Scientist: A tryptophan lies beside an arginine on the strands of our target, a DUF3168 domain-containing protein from Xanthomonadaceae.

The target sequence is MADSPRKQLLAAMKDVLSIITTANGFNTDAGLNVTTEPAQIPGTLTEPVLALLIEKQQRPADAAAVARTRLTTLIVAVRVPADLDEAQDRLDDVISDVEAAMDQSSMERFPVGVQWPRYVGVDFGQPVAGLGWNGALISYQTHIPIR

Our starting 71-residue minibinder is SDREAIILAAGQFFLLLVEKRGGHDPDDISRSALAIFEFFFGDELEIDPDDEDEALETAQEVLRLAEEARQ

The predicted pose of the binder on its target:
């Protein structure tokens, strides 16, 4: 029995983001800590973490696509350890790496019938003194098969 | 650090990051928003990872505090 299109999408996204390492020429090693089952992250963790989840699925705007696909919004949640004075720079390094990894990806990494996810936007967190990390939500959209 | 200041910052961050289209009602938090909240703040707020009711109640209180502070 095959995994659902949603599970296949998340697995493919995880594989794409897992390339984010300094060994592969990226700014960060965020690809070492990518999860599709977001859970509590230890407050003492000193590494960036990426969590993948589907925020929602919607009826496509294109009437020809409605019967076969759903517009699917993905969130890449970013948590970056940082002191207040470097929080913005460190967060930007991780966001830039996510953008680069997604831009370098190929159609072969995604299941048949899955549209290559397109960048929608980033919502930045506010650095807070004493918090010890900064965060952001990066949104991508794709059309995936219903079945 | 001041736990109340952290809770307020968490609420502002949570509002900004997860509840863009009317989902910031404390009584109507989506599963995705709750998952993101726990990802960012669960350990900091000492939420039992197996207690979804505690997580929901905490997220609701954080949102209320953030909304009151914006008034």
């Amino acid at each position: 029995m095959a995994d659902s299109p949603r599970k296949q999408l998340l697995a493919a996204m995880k594989d794409v983001l897992s390339i984010i390492t300094t060994a592969n020429g990226f700014n960060t090693d965020a690809g070492l800590n990518v999860t599709t089952e977001p859970a509590q992250i230890p407050g003492t963790l000193t590494e960036p973490v990426l969590a993948l989840l589907i925020e929602k699925q919607q009826r496509p705007a294109d009437a020809a696509a409605v019967a076969r696909t759903r517009l699917t919004t993905l969130i890449v949640a970013v948590r970056v350890p940082a002191d207040l004075d470097e929080a913005q720079d460190r967060l930007d390094d991780v966001i830039s790496d996510v953008e680069a990894a997604m831009d370098q990806s190929s159609m072969e990494r995604f299941p048949v019938g899955v549209q290559w996810p397109r960048y929608v936007g980033v919502d930045f967190g506010q650095p807070v003194a004493g918090l010890g990390w900064n965060g952001a939500l990066i949104s991508y959209q794709t059309h995936i098969p219903i079945r | 650090s001041d736990r109340e200041a952290i809770i307020l910052a968490a609420g502002q961050f949570f509002l900004l990051l997860v509840e863009k289209r009317g989902g910031h009602d404390p009584d109507d938090i989506s599963r995705s928003a709750l998952a993101i909240f726990e990802f960012f703040f669960g350990d900091e707020l000492e939420i039992d990872p197996d207690d979804e009711d505690e997580a929901l109640e905490t997220a609701q209180e954080v949102l209320r505090l953030a909304e009151e502070a914006r008034q």

How do they meet?

Colleague: Mainly through two binder helices, with the second reaching that pair, the target's Trp133 and Arg79. Every structure and outcome here comes from computing and comparing models, not from measurement. Each design mutates the best so far, the parent.

Scientist: What's the binding verdict on alanine 35 to glutamate with isoleucine 36 to glutamine?

Colleague: Unfavorable: weaker predicted binding. On the second helix, Glu35 only grazes the target, as alanine does. Gln36 keeps target Leu137 and adds Leu53, but binder Phe13 and Phe40 lose target Gly135. Polar groups may suit these leucines poorly, though neither mutation is isolated.

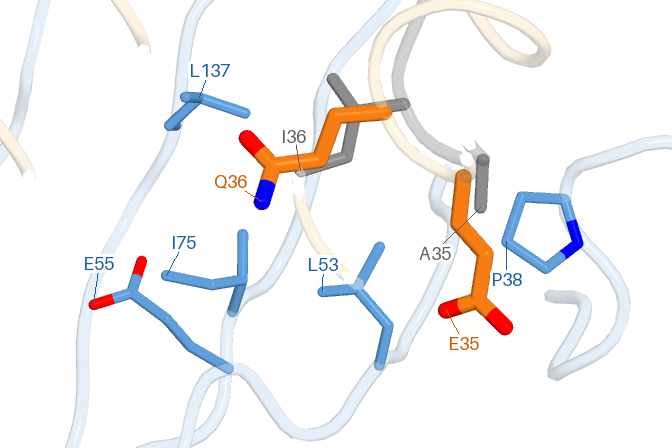
Alanine 35 to glutamate and isoleucine 36 to glutamine, old side chains gray and new orange, with target residues including Pro38, Leu53 and Leu137 blue. The close-ups each come from a single predicted structure, whose polar contacts are dashed; the text goes by what most predictions agree on, which may be fewer bonds.

Scientist: How do phenylalanine 41 to histidine and glutamate 44 to aspartate affect the favorability of binding?

Colleague: It is predicted to rise, making this the parent. On the second helix, His41 rests against target Trp133 as phenylalanine does. The shorter Asp44 keeps the salt bridge to target Arg79 and adds a hydrogen bond to Trp133. That bond may help, but the credit belongs to the pair.

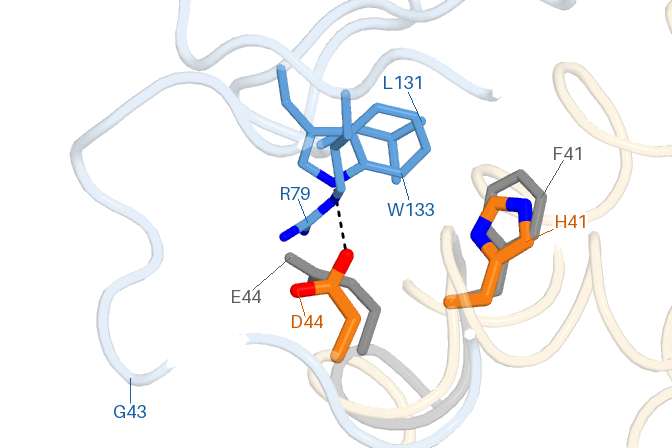
Phenylalanine 41 to histidine and glutamate 44 to aspartate, with target Arg79 and Trp133.

Scientist: Rate lysine 20 to arginine with phenylalanine 39 to glycine: helps, hurts, or neutral?

Colleague: Hurts badly in the prediction, leaving no reliable placement. Binder Lys20 contacts target Asp123 and the Phe124 backbone, while Phe39, on the second helix, fills a target pocket including Pro38, Ile41, Val49 and Ala77. Glycine would empty it, though either mutation could contribute.

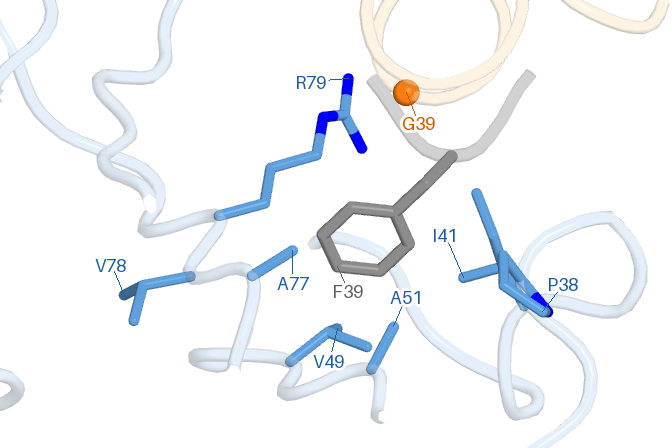
Phenylalanine 39 to glycine, overlaid on the parent's pose, with target Pro38, Ile41 and Val49.

Scientist: What's the verdict on phenylalanine 13 to aspartate?

Colleague: Unfavorable: modelled binding weakens. This first-helix ring covers target Gly125, Leu131, Trp133 and Gly135. Aspartate keeps Leu131 and hydrogen-bonds to the target's Gln126 backbone, apparently too little to replace that broad nonpolar cover.

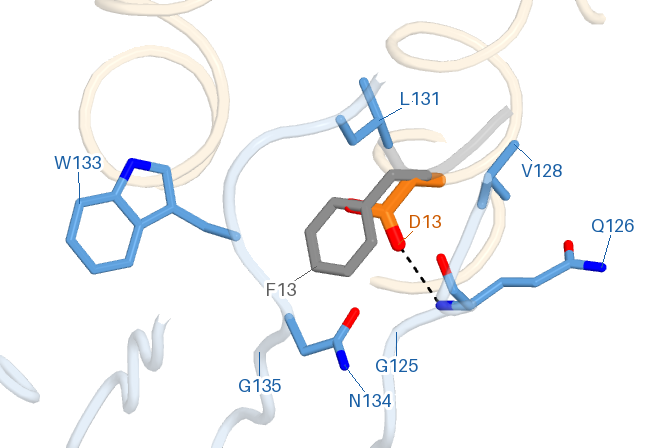
Phenylalanine 13 to aspartate, with target Gln126, Leu131 and Trp133.

Scientist: Does binding become more favorable with alanine 9 to valine and phenylalanine 39 to methionine?

Colleague: Computed favorability drops sharply, and the binder's position becomes uncertain. In the parent, Ala9 touches target Leu131. Valine might crowd that spot, or flexible methionine might fill the pocket less well than a flat ring.

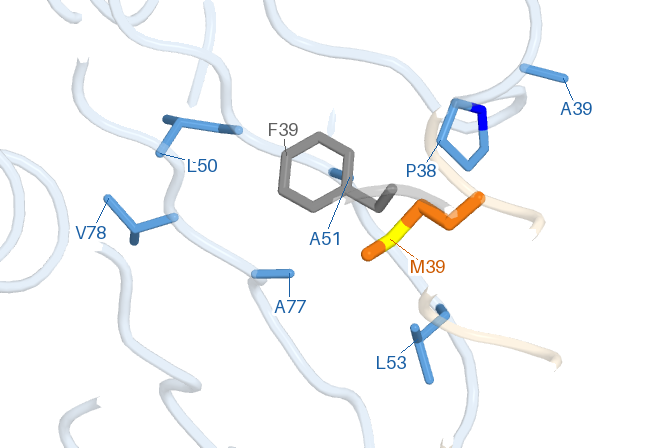
Phenylalanine 39 to methionine, with target Pro38, Ala51 and Ala77.

Scientist: Does aspartate 44 to phenylalanine help or hurt?

Colleague: It hurts predicted binding greatly. The salt bridge to target Arg79 and hydrogen bond to Trp133 disappear, and the ring finds no lasting partner. Binder Asp43 picks up Arg79, seemingly without making up the loss.

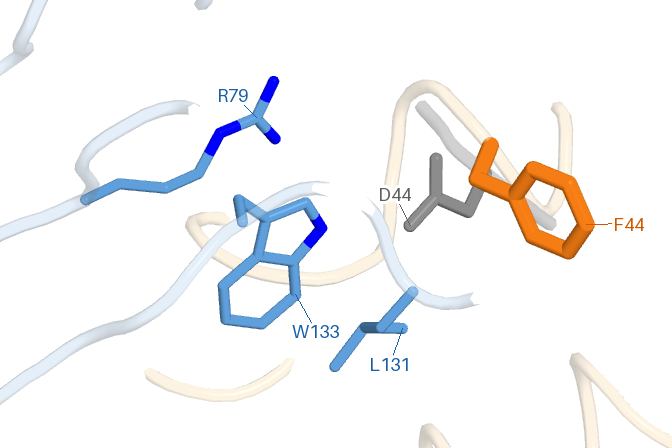
Aspartate 44 to phenylalanine, with target Arg79, Leu131 and Trp133.

Scientist: And the verdict on leucine 17 to aspartate?

Colleague: Unfavorable: much weaker binding is expected. Leu17, on the first helix, lies against target Asp123 and Leu137. Aspartate instead sits near target Glu55, and the binder shifts, plausibly through charge repulsion and lost hydrophobic contact.

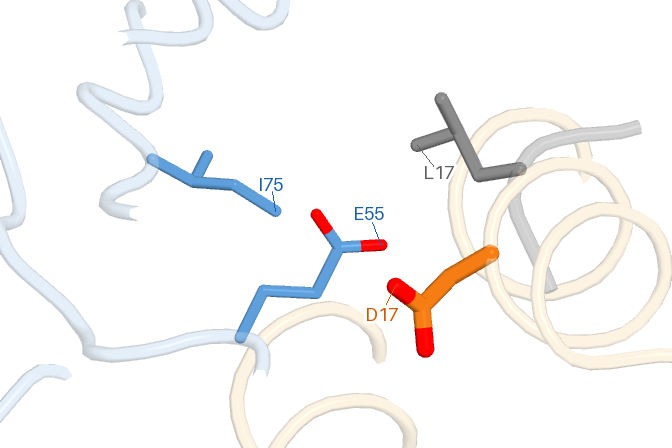
Leucine 17 to aspartate, with the parent overlaid on the new pose beside target Glu55 and Ile75.

Scientist: What happens to favorability with glutamine 12 to isoleucine?

Colleague: It falls steeply in the model. Gln12, on the first helix, leans on target Val128, whereas isoleucine makes no consistent contact. Binder Asp44 also loses target Arg79 and Trp133, a distant effect the local contacts don't explain.

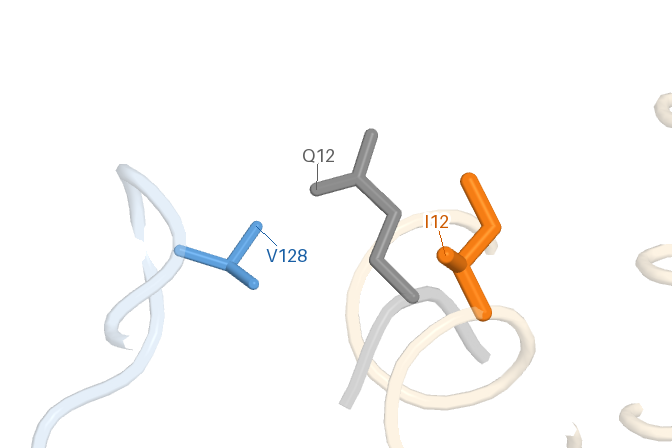
Glutamine 12 to isoleucine, with target Val128.

Scientist: How would you rate phenylalanine 40 to isoleucine?

Colleague: Predicted to hurt severely, with no trustworthy arrangement of the complex. From the second helix, Phe40 spans target Val78, Arg79, Trp133, Gly135 and Leu137, and its backbone hydrogen-bonds to Arg79. A smaller, branched side chain probably cannot cover that surface.

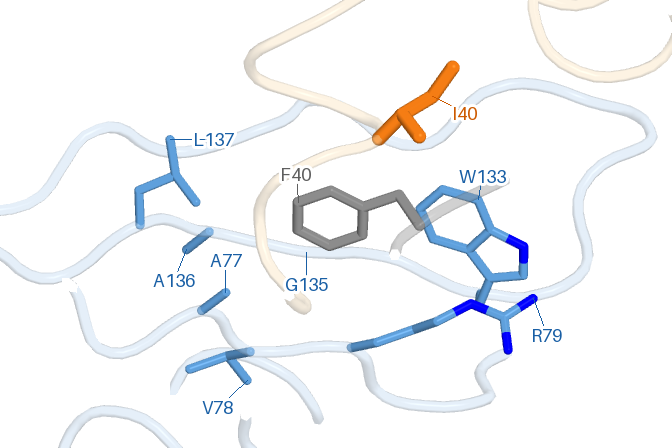
Phenylalanine 40 to isoleucine, overlaid on the parent's pose, with target Arg79, Trp133 and Leu137.

Scientist: What's the verdict on alanine 10 to lysine with isoleucine 36 to lysine?

Colleague: Unfavorable: far weaker predicted binding, and the docking is unclear. Binder Ala10 only brushes target Leu131, while Ile36 meets target Leu53 and Leu137. Burying charge by these leucines could be costly, but the two effects can't be separated.

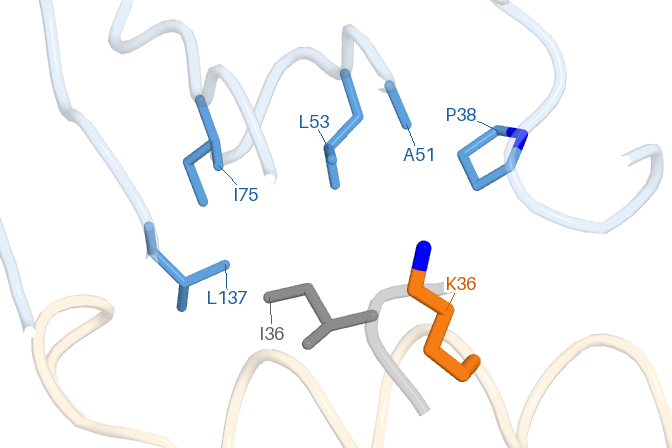
Isoleucine 36 to lysine, overlaid on the parent's pose, with target Leu53 and Leu137.

Scientist: How does leucine 16 to serine affect favorability?

Colleague: It goes up in the prediction, and this becomes the parent. Leu16, on the first helix, rests on target Gly125 and Gln126. Serine still touches Gln126 and hydrogen-bonds to its backbone, suggesting a small polar group suits this loop. Elsewhere, binder Asp43 gains a salt bridge to target Arg79, while binder Lys20 releases target Asp123 and Phe124.

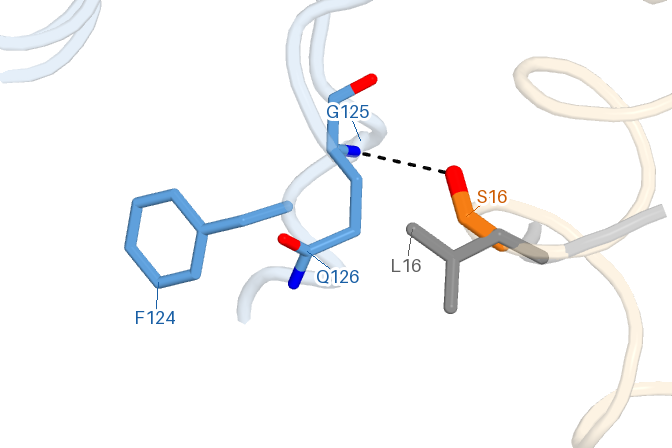
Leucine 16 to serine, with target Phe124, Gly125 and Gln126.

Scientist: Rate leucine 17 to phenylalanine with histidine 41 to phenylalanine.

Colleague: Together they hurt modelled binding greatly. Phe17 keeps target Leu137 but trades Gly125 and Ala136 for Ile75, and binder Ser16 loses its hydrogen bond. Position 41 touches target Trp133 either way. Bulk at 17 may displace the first helix, though neither mutation is tested alone.

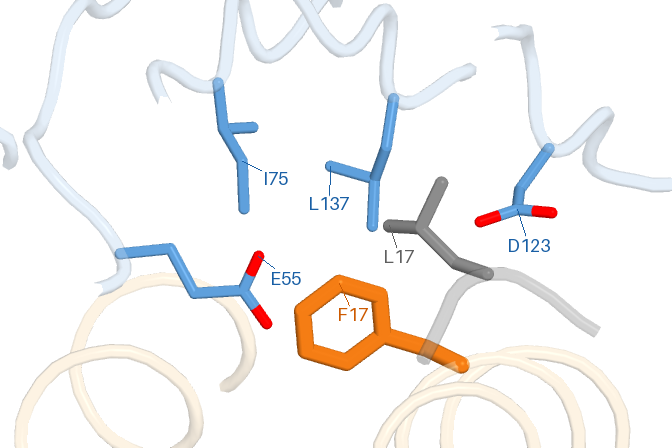
Leucine 17 to phenylalanine, with the parent overlaid on the new pose beside target Ile75 and Leu137.

Scientist: What's the binding verdict on aspartate 50 to glutamate?

Colleague: Indifferent: no real predicted change, so the parent stays. Asp50, in a binder loop, hydrogen-bonds to target Gln40, while glutamate finds no regular partner. That bond appears dispensable.

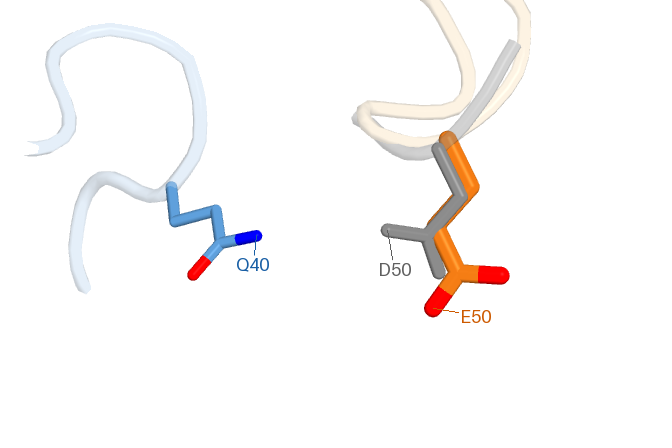
Aspartate 50 to glutamate, with target Gln40.

Scientist: Where does favorability go with arginine 21 to phenylalanine and phenylalanine 39 to leucine?

Colleague: Far down in the model, which cannot place the binder reliably. On the first helix, Arg21 forms salt bridges with target Glu55 and Asp123 and a hydrogen bond with Ser139. Phenylalanine can make none of these, and leucine offers the pocket less surface, so both are suspects.

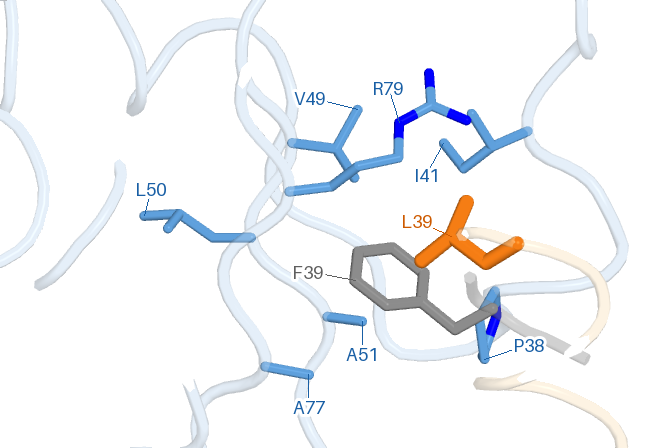
Phenylalanine 39 to leucine, with target Pro38, Ile41 and Val49.

Scientist: Phenylalanine 39 to tyrosine: helps, hurts, or neutral?

Colleague: It is predicted to hurt badly, with no dependable binding geometry. Only a hydroxyl is added, so the target pocket around Ile41, Val49 and Ala77 seems too tight or too nonpolar to accept it.

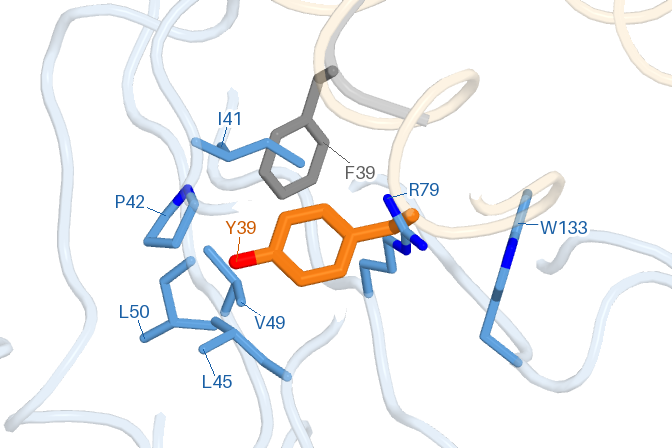
Phenylalanine 39 to tyrosine, overlaid on the parent's pose, with target Ile41, Val49 and Arg79.

Scientist: Your verdict on phenylalanine 40 to glutamate?

Colleague: Unfavorable: much weaker computed binding, and an uncertain pose. A charge replaces the ring between target Trp133 and Leu137. Since nonpolar isoleucine also fares poorly, the ring's size and shape probably matter alongside hydrophobicity.

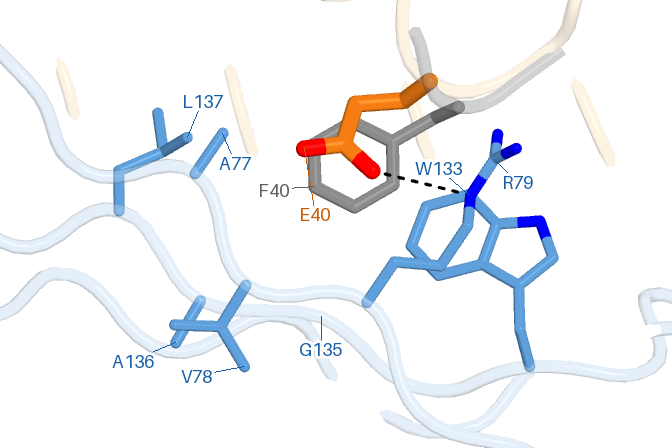
Phenylalanine 40 to glutamate, with target Arg79, Trp133 and Leu137.

Scientist: How is favorability affected by phenylalanine 39 to histidine?

Colleague: It is predicted to plunge, and no convincing complex emerges. Histidine is aromatic but smaller and more polar, so a ring alone apparently cannot satisfy the pocket around target Ile41 and Val49.

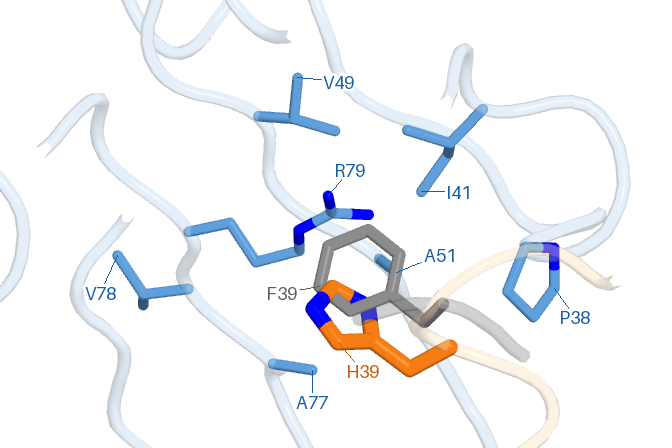
Phenylalanine 39 to histidine, with target Ile41, Val49 and Ala77.

Scientist: Rate alanine 9 to glycine with alanine 35 to valine.

Colleague: That hurts expected binding. Gly9 only skims target Val128 and Leu131, loosening alanine's contact with the latter. Val35 sits more closely against target Pro38 and Leu53, but binder Glu38, Phe39 and Asp43 lose target Ala39, Val78 and Arg79, respectively. Glycine may destabilize the first helix, or valine may nudge the second.

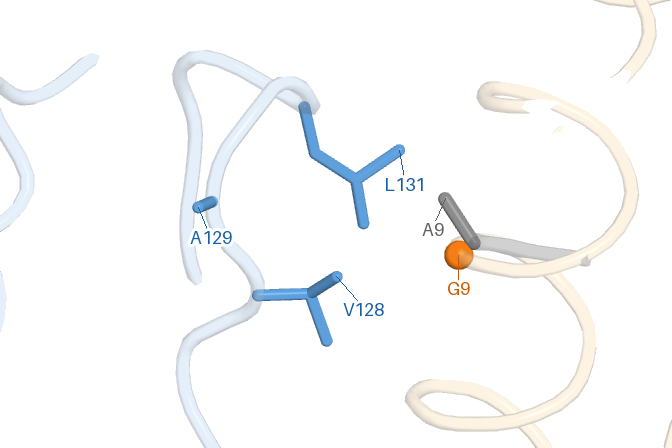
Alanine 9 to glycine, with target Val128, Ala129 and Leu131.

Scientist: Which design is best overall?

Colleague: The one carrying leucine 16 to serine, phenylalanine 41 to histidine and glutamate 44 to aspartate. It is predicted to bind far better than the start, with a confidently modelled interface.

Its sequence is SDREAIILAAGQFFLSLVEKRGGHDPDDISRSALAIFEFFHGDDLEIDPDDEDEALETAQEVLRLAEEARQ

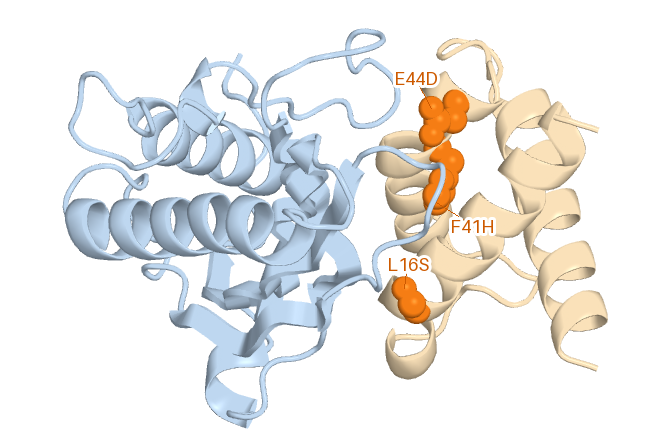
The whole final complex, target pale blue and binder pale orange, with side chains that differ from the start as orange spheres.

Scientist: So what does this target want from a binder?

Colleague: The predictions favor phenylalanine at binder position 39 for the nonpolar pocket, and at 40 and 13 for the surface around target Trp133. Binder Leu17 and Ile36 add hydrophobic cover over target Leu137, and binder Gln12 meets target Val128.

Around that core, they favor well-placed polar groups: Ser16 for the target's Gln126 backbone, and His41 with Asp44 by target Trp133, with an acid reaching Arg79. Binder Arg21 complements target Glu55 and Asp123, although its contribution is never isolated. Loop position 50 seems more tolerant.

They argue against replacing those three phenylalanines, even with a close relative at 39, and against aspartate at 17, isoleucine at 12 or phenylalanine at 44. Polar residues at 36 also look risky, though that evidence comes only from paired mutations.